# A minibinder for a Virgibacillus TATA-box binding protein

The starting design is a 76-residue minibinder with four helices, lying across strands and loops of its target, TATA-box binding protein from Virgibacillus.

Target sequence: MFKKVALISILLFFITTETIAKQGYEDELTDIANTVLENNLTITSWQTTIKQKIDRKKIDDLILDLNNRYLVTRKETEKSLNYSFESTHKSSEINEQYNVVIPKDNMYSLEFIAVIKGTNWSHETQEKYVRKLKKISDRYFNQTSKKFACLTTSNDGIIKGDYFLKDLTKKLHIQHVHTQYDNMVNSVHKKILYGYTPLWSEKIVVKNTPMNVQVAVKQHEDGTQTYMIGTPILINEY

Starting design: MSEKFIQFLDAVYEFQEEHSGLPDYLTKEENIIKYLNTNKRFLWQNVSELSRILGFTPEEKQEVFEEAIEYVKENE

The predicted pose of the binder on its target:
Amino acid sequence: MFKKVALISILLFFITTETIAKQGYEDELTDIANTVLENNLTITSWQTTIKQKIDRKKIDDLILDLNNRYLVTRKETEKSLNYSFESTHKSSEINEQYNVVIPKDNMYSLEFIAVIKGTNWSHETQEKYVRKLKKISDRYFNQTSKKFACLTTSNDGIIKGDYFLKDLTKKLHIQHVHTQYDNMVNSVHKKILYGYTPLWSEKIVVKNTPMNVQVAVKQHEDGTQTYMIGTPILINEY
Amino acid sequence: MSEKFIQFLDAVYEFQEEHSGLPDYLTKEENIIKYLNTNKRFLWQNVSELSRILGFTPEEKQEVFEEAIEYVKENE
């Protein structure tokens, strides 16, 4: 009985894991970008940031690896030494930036940040992005890393209602949708949408409220709109 | 600082802890200041979202936003 229950539990776990792995293999930025492009919107910028604390024992190998491949800039603050590493190929479709933050007090861990960004998105961009994200994640990060993505898009015309936001909600299976309208004069953003999609593994929980998608809508005087879509929230640390 | 603004700052810190991984060499206050300064173009979105989560009235939200603007300016 115990062996049969354990075997059935292991089989159900594998089935569940395989389903979750397929669902969780889809990249957040790719999902957003595909929805944007399916709605004939223009992508003007996108960025993924990955950050993690790393052990000081890894500092020499990390700096050596990055310094051999990138241009380095050093800045000193009151509490830290900050090394920035940028690609030498500025015309690249996808730009990479790395930051190593070294606290002056030796008792603290390093902070390591990778940034991947661009100003357009095509099928070719997607393929390169997915490969690059995997390479960076495998080379520098583990399961304790935090990942953020942000994409900015716009439309070119007078908008009829909230069609894009409705389609985004539907395609991403966004749950617990909350929309705030800002009626303040001179407000930069007229609408903010919050939600949670089970398609993505990354989320935040504040006061028992899970979230992993945020959208800000800026309406311009000419009737065009700018959408800023972030996961797990709208954040742009670098 | 008003009581509602202090609640807002505490929620910002919880936000950071959950998703960004806090630099452990900075104090709680230094982390909050760094976050708000780095993300000041999203200040309204952060106030709006956390005000909803914290159950603030529209008047309280506006007051917190005005305090947040001043806080960021004073700590740039």

Helix 1 rests against target I204, V206 and I233, and the following loop reaches target P103 and Y108. Helix 2 meets target K79 and I235, helix 3 crosses target I192 and Y194, and helix 4 touches target M184.

All structures and binding effects here are computed predictions, not experimental findings. Each step compares one or more swaps in the binder with the parent sequence, the best design up to that point.

## Helices 1 and 3 against the target's strands

Step 1. Are E14R, L26N and E49Q together likely to reinforce the interaction with the target?

Prediction: No, they likely undermine it, and the parent sequence stays. In the parent, E14 rests on target V206, L26 grazes target K79, and E49 lies against target Y194 and M211 while hydrogen-bonding to Y194 and Q214. The variant cannot be placed reliably, so its contacts cannot explain the loss, and no single swap takes the blame.

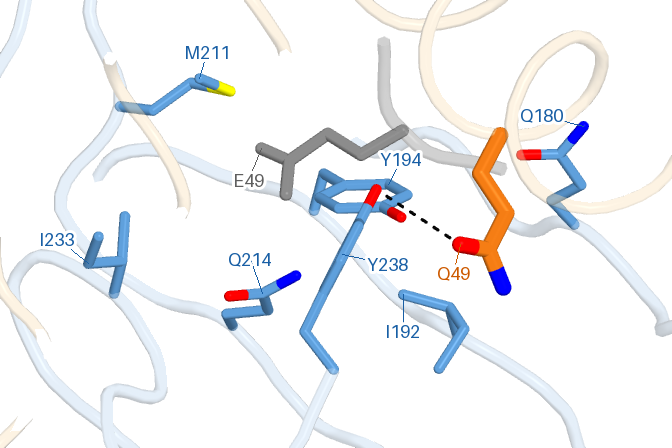
E49Q, with the old side chain in gray, the new one in orange, and target residues including Y194, M211 and Q214 in blue. In every panel, a dashed line is a polar contact in that particular model; the text counts only contacts that most of the models share.

Step 2. Does H19Y cost us anything in binding?

Prediction: No, modelled binding holds. Tyrosine keeps histidine's contacts with target F148, I204, I233 and I235 and adds P232. The extra reach brings no clear benefit, so the swap is not kept.

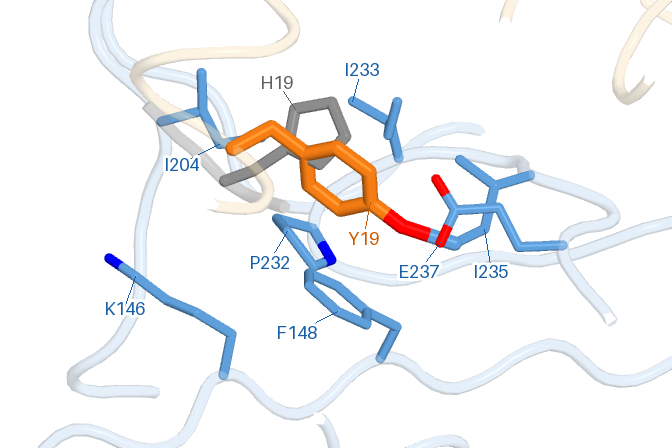
H19Y beside target F148, I204, P232, I233 and I235.

Step 3. How does H19W compare with the parent sequence in affinity?

Prediction: It is expected to match the parent closely. Tryptophan still meets target F148, I204 and I235, but trades I233 for E237. This site seems to accept larger rings without rewarding them, and H19 stays.

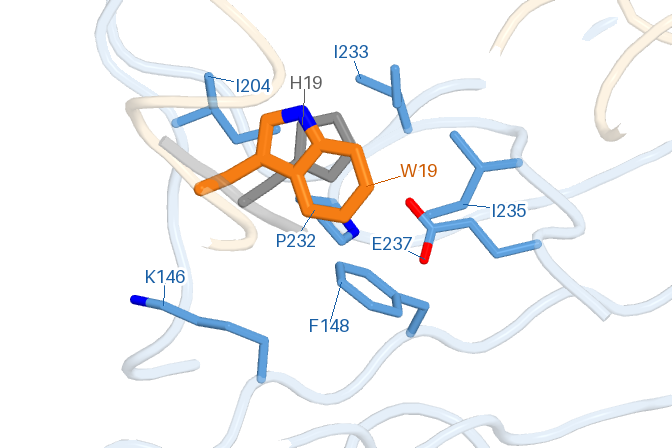
H19W with target F148, I204, I235 and E237.

Step 4. What does R52H do to binding?

Prediction: It leaves computed binding about the same. Both side chains lean on target H178, and histidine adds a hydrogen bond to it. That bond may only replace one with water. R52 stays.

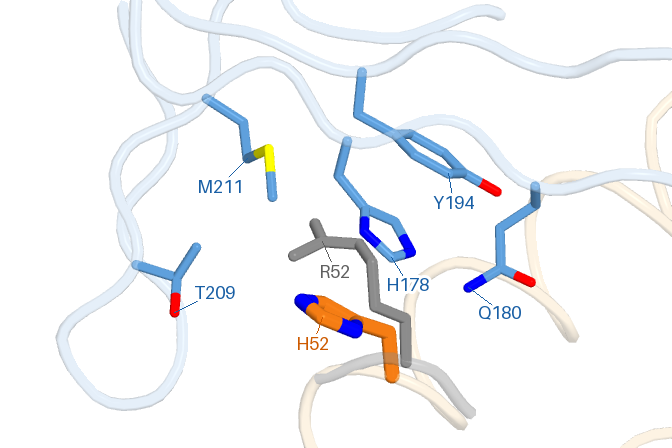
R52H near target H178, Q180 and Y194.

Step 5. Is this binder improved by Q45V?

Prediction: It appears so, by a large margin, and Q45V joins the parent sequence. Glutamine hydrogen-bonds to target H189 and touches I192 and A216, whereas valine sits against target I192 and L234. A compact nonpolar side chain probably suits this greasy patch better than an amide, which is costly to strip of water. Nearby, binder W44 loses its hydrogen bond to target D182 and gains contact with A216.

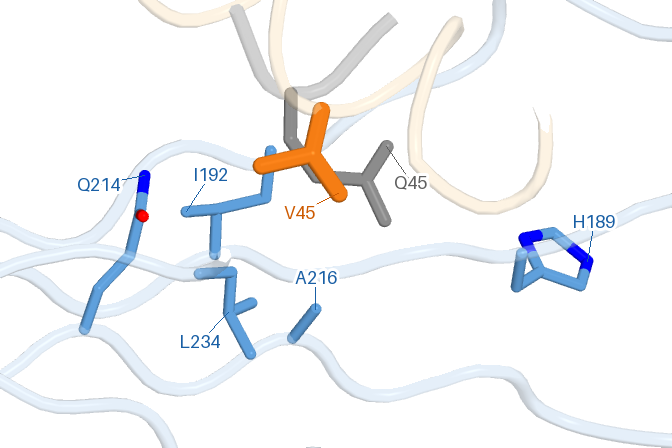
Q45V among target H189, I192, A216 and L234.

## The loop after helix 1 and its flanking helices

Step 6. Could Y25G boost affinity for the target?

Prediction: No, it likely reduces binding sharply, and Y25 stays. The tyrosine nestles among target K79, S80, V101, P103 and Y108, while glycine only brushes K79, P103 and Y108. Removing the ring probably leaves this site unfilled and may also loosen the binder's loop.

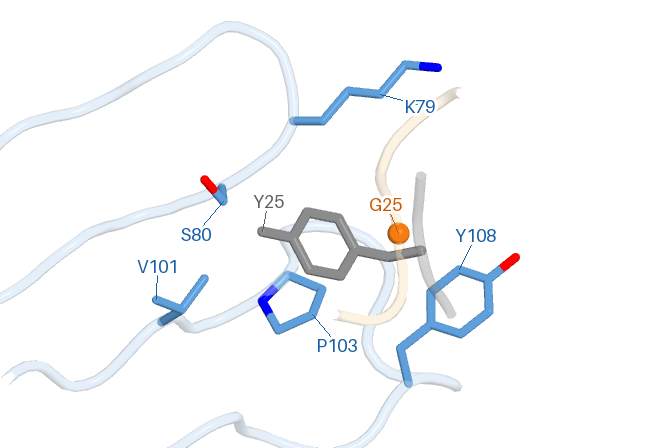
Y25G with target K79, S80, V101, P103 and Y108.

Step 7. Is the interaction likely to be reinforced by F15I, D24T and Q62V?

Prediction: No, it is likely undermined severely, and none is kept. Residue 15 retains target I204 but exchanges I233 for V206, residue 24 moves from target Y108 to K53, and residue 62 lets go of target M184. The binder also shifts, losing hydrogen bonds to target K53 and N236 while gaining one to Q180. The effects of the three swaps cannot be separated.

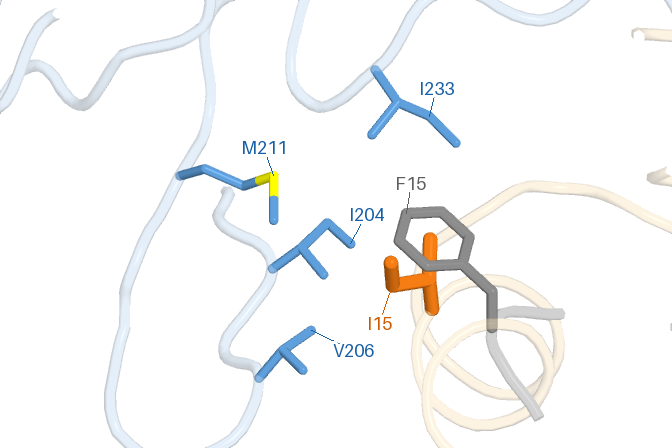
F15I beside target I204, V206, M211 and I233.

Step 8. Does E30N cost us any binding?

Prediction: Yes, a great deal of modelled binding is lost, so E30 stays. Glutamate forms a salt bridge with target K79, while the shorter, neutral asparagine makes no lasting contact. The binder shifts, and contacts with target K53, Y108 and I233 are lost. The charge pair may help hold this region in position.

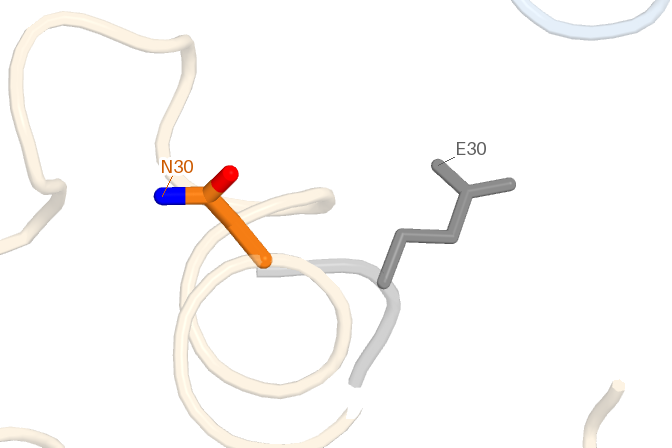
E30N, with the old binder laid onto the new pose and no target residue close enough to draw.

Step 9. How does the affinity of Y25Q compare with that of the parent sequence?

Prediction: It is expected to fall far short, and Y25 again stays. No dependable bound arrangement emerges, so glutamine's contacts are unknown. Taken with the glycine result, this suggests that the site around target V101, P103 and Y108 favors a broad ring that a flexible amide cannot replace.

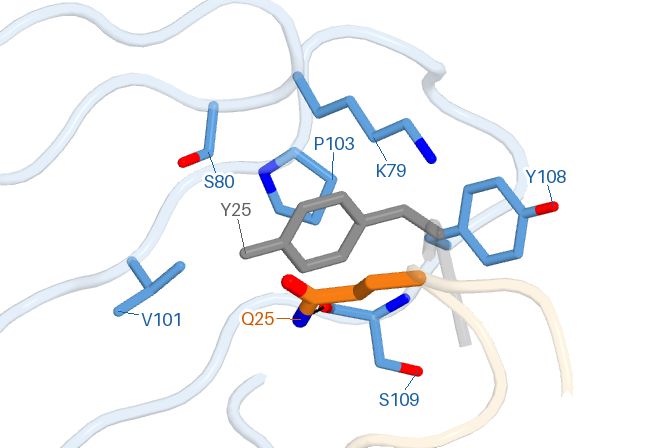
Y25Q with target K79, V101, P103 and Y108.

## Helix 3 and the end of helix 1

Step 10. What does W44L do to binding?

Prediction: It impairs computed binding and is dropped. Tryptophan spans target K190, I192 and A216, whereas leucine touches only M184. Leucine apparently gives up that packing without an adequate replacement, and its side chain cannot form hydrogen bonds.

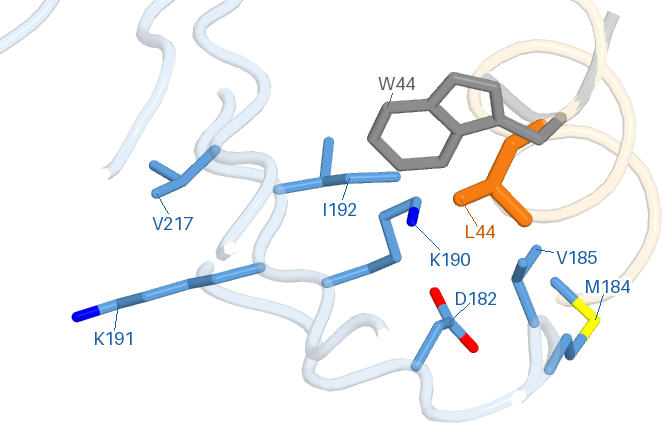
W44L near target M184, K190 and I192.

Step 11. Is the binder improved by H19W, now that it carries V45?

Prediction: It appears not; little changes. In this parent H19 touches only target I204, and tryptophan adds I233. Binder E18 and S48 gain backbone hydrogen bonds, while K61 loses contact with target M184. The larger ring again brings no net benefit and is not kept.

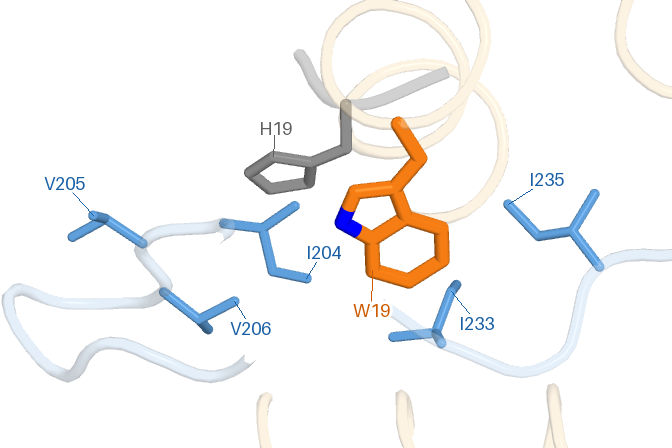
H19W beside target I204, V206 and I233.

Step 12. Could H19N, Y35F and W44D together boost affinity?

Prediction: No, binding likely stays level, and the parent sequence stands. N19 keeps the contact with target I204, and F35 the one with I235. D44 gives up tryptophan's packing but hydrogen-bonds to target S187 and H189 and to the backbone of V188 and H189. A carboxylate suits a loop lined with hydrogen-bond donors, so these bonds may offset the lost packing, though the swaps could mask one another.

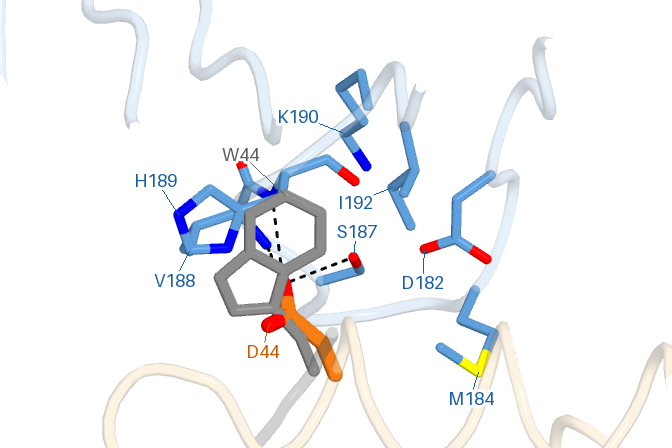
W44D with target S187, V188, H189, K190 and I192.

Step 13. Is S20I likely to reinforce the interaction?

Prediction: Yes, it is likely reinforced, and S20I is carried forward. Both residues make a backbone hydrogen bond to target K51, but isoleucine also presses against target F148, I233 and I235. Covering this nonpolar patch while keeping the bond probably explains the gain.

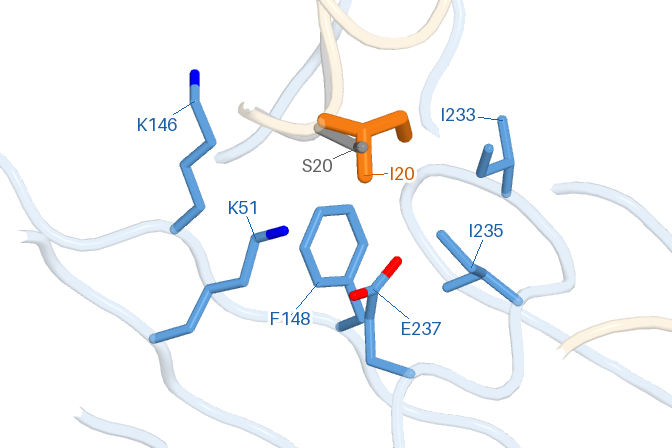
S20I among target K51, F148, I233 and I235.

Step 14. Do P23K, W44D and E49F cost us anything in binding?

Prediction: No, modelled binding improves, and all three enter the parent sequence. Where proline only skims target K53 and E111, K23 forms a salt bridge with E111, although it sits near the like charge of target K51. D44 replaces packing on target D182, K191 and I192 with hydrogen bonds to the S187–H189 loop. F49 loses a backbone hydrogen bond to target Y194 but spreads its ring across Y194, V206 and M211, a largely nonpolar surface. Each change could contribute, but none is tested alone.

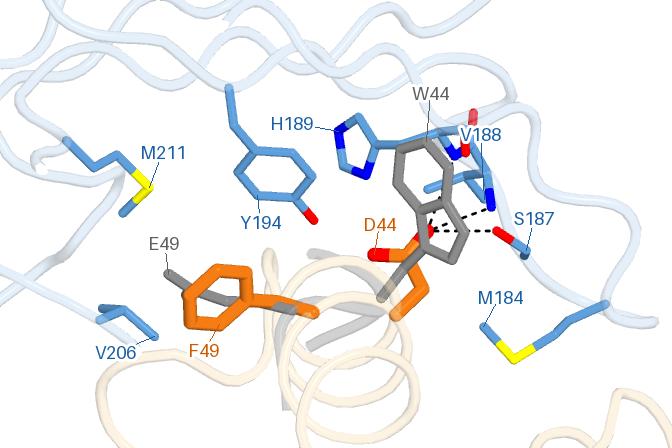
W44D and E49F with target S187, H189, Y194, V206 and M211.

## Helices 4 and 2

Step 15. How does F65S compare with the parent sequence in affinity?

Prediction: It is expected to be a close match, and F65 stays. Phenylalanine touches target M184, N186 and S187, while serine keeps only M184. Binder I69 picks up target N186, which may help compensate.

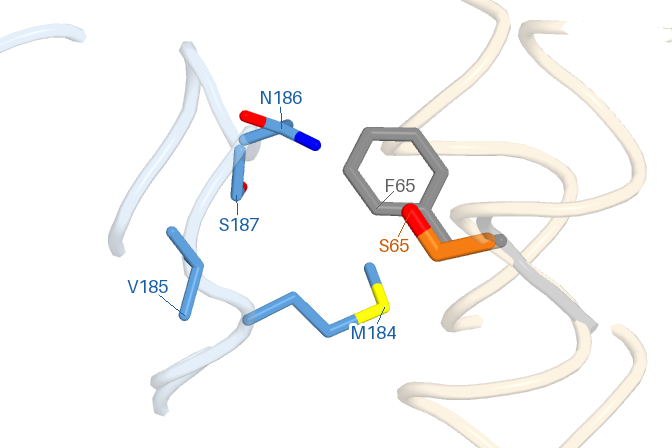
F65S beside target M184, V185, N186 and S187.

Step 16. What does K34T do to binding?

Prediction: It leaves computed binding essentially unchanged. Neither side chain makes sustained contact with the target, which probably explains why the swap matters so little. K34 stays.

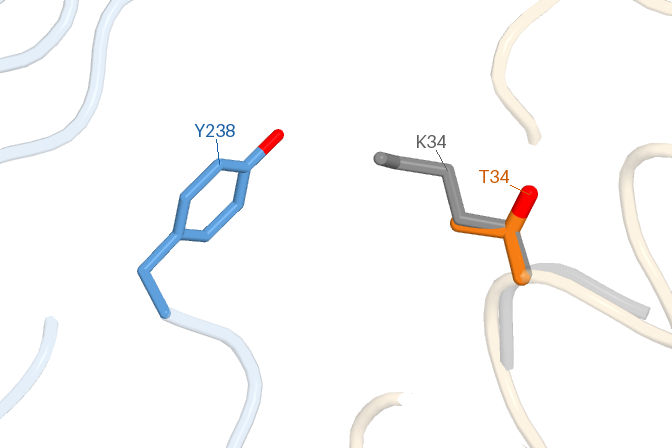
K34T with target Y238.

## The final design

The best design overall is the one from step 14. It carries S20I, P23K, W44D, Q45V and E49F, and is predicted to bind far better than the starting design.

Final sequence: MSEKFIQFLDAVYEFQEEHIGLKDYLTKEENIIKYLNTNKRFLDVNVSFLSRILGFTPEEKQEVFEEAIEYVKENE

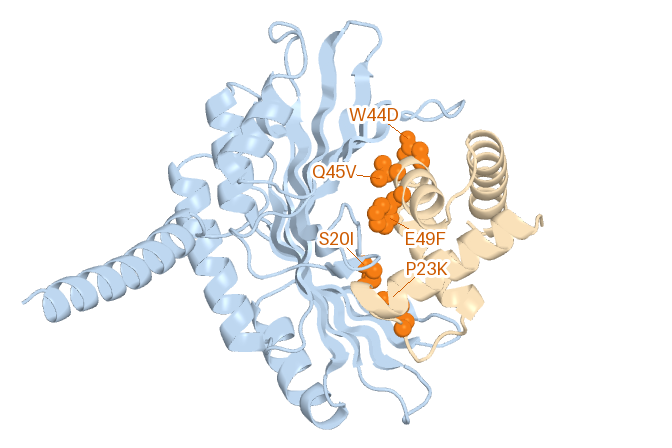
The whole final complex, with the target in pale blue, the binder in pale orange, and side chains that differ from the start as orange spheres.

## What this target wants from a binder

The predictions favor nonpolar side chains on two hydrophobic patches. Compact valine at binder position 45, against target I192, gives the largest gain. Isoleucine at position 20 adds to it by covering target F148, I233 and I235.

They also favor keeping tyrosine at position 25, against target V101, P103 and Y108, and an acidic residue at position 30 that reaches target K79.

Three more choices are favored as a group: lysine at 23 facing target E111, aspartate at 44 bonding to the target's S187–H189 loop, and phenylalanine at 49 over target Y194, V206 and M211. Binder positions 19, 34, 52 and 65 tolerate the swaps tried without benefiting, so an added contact need not mean stronger predicted binding.

The predictions argue against glycine or glutamine at 25, asparagine at 30 and leucine at 44. They also disfavor two combinations, E14R with L26N and E49Q, and F15I with D24T and Q62V, without showing which member of each is responsible.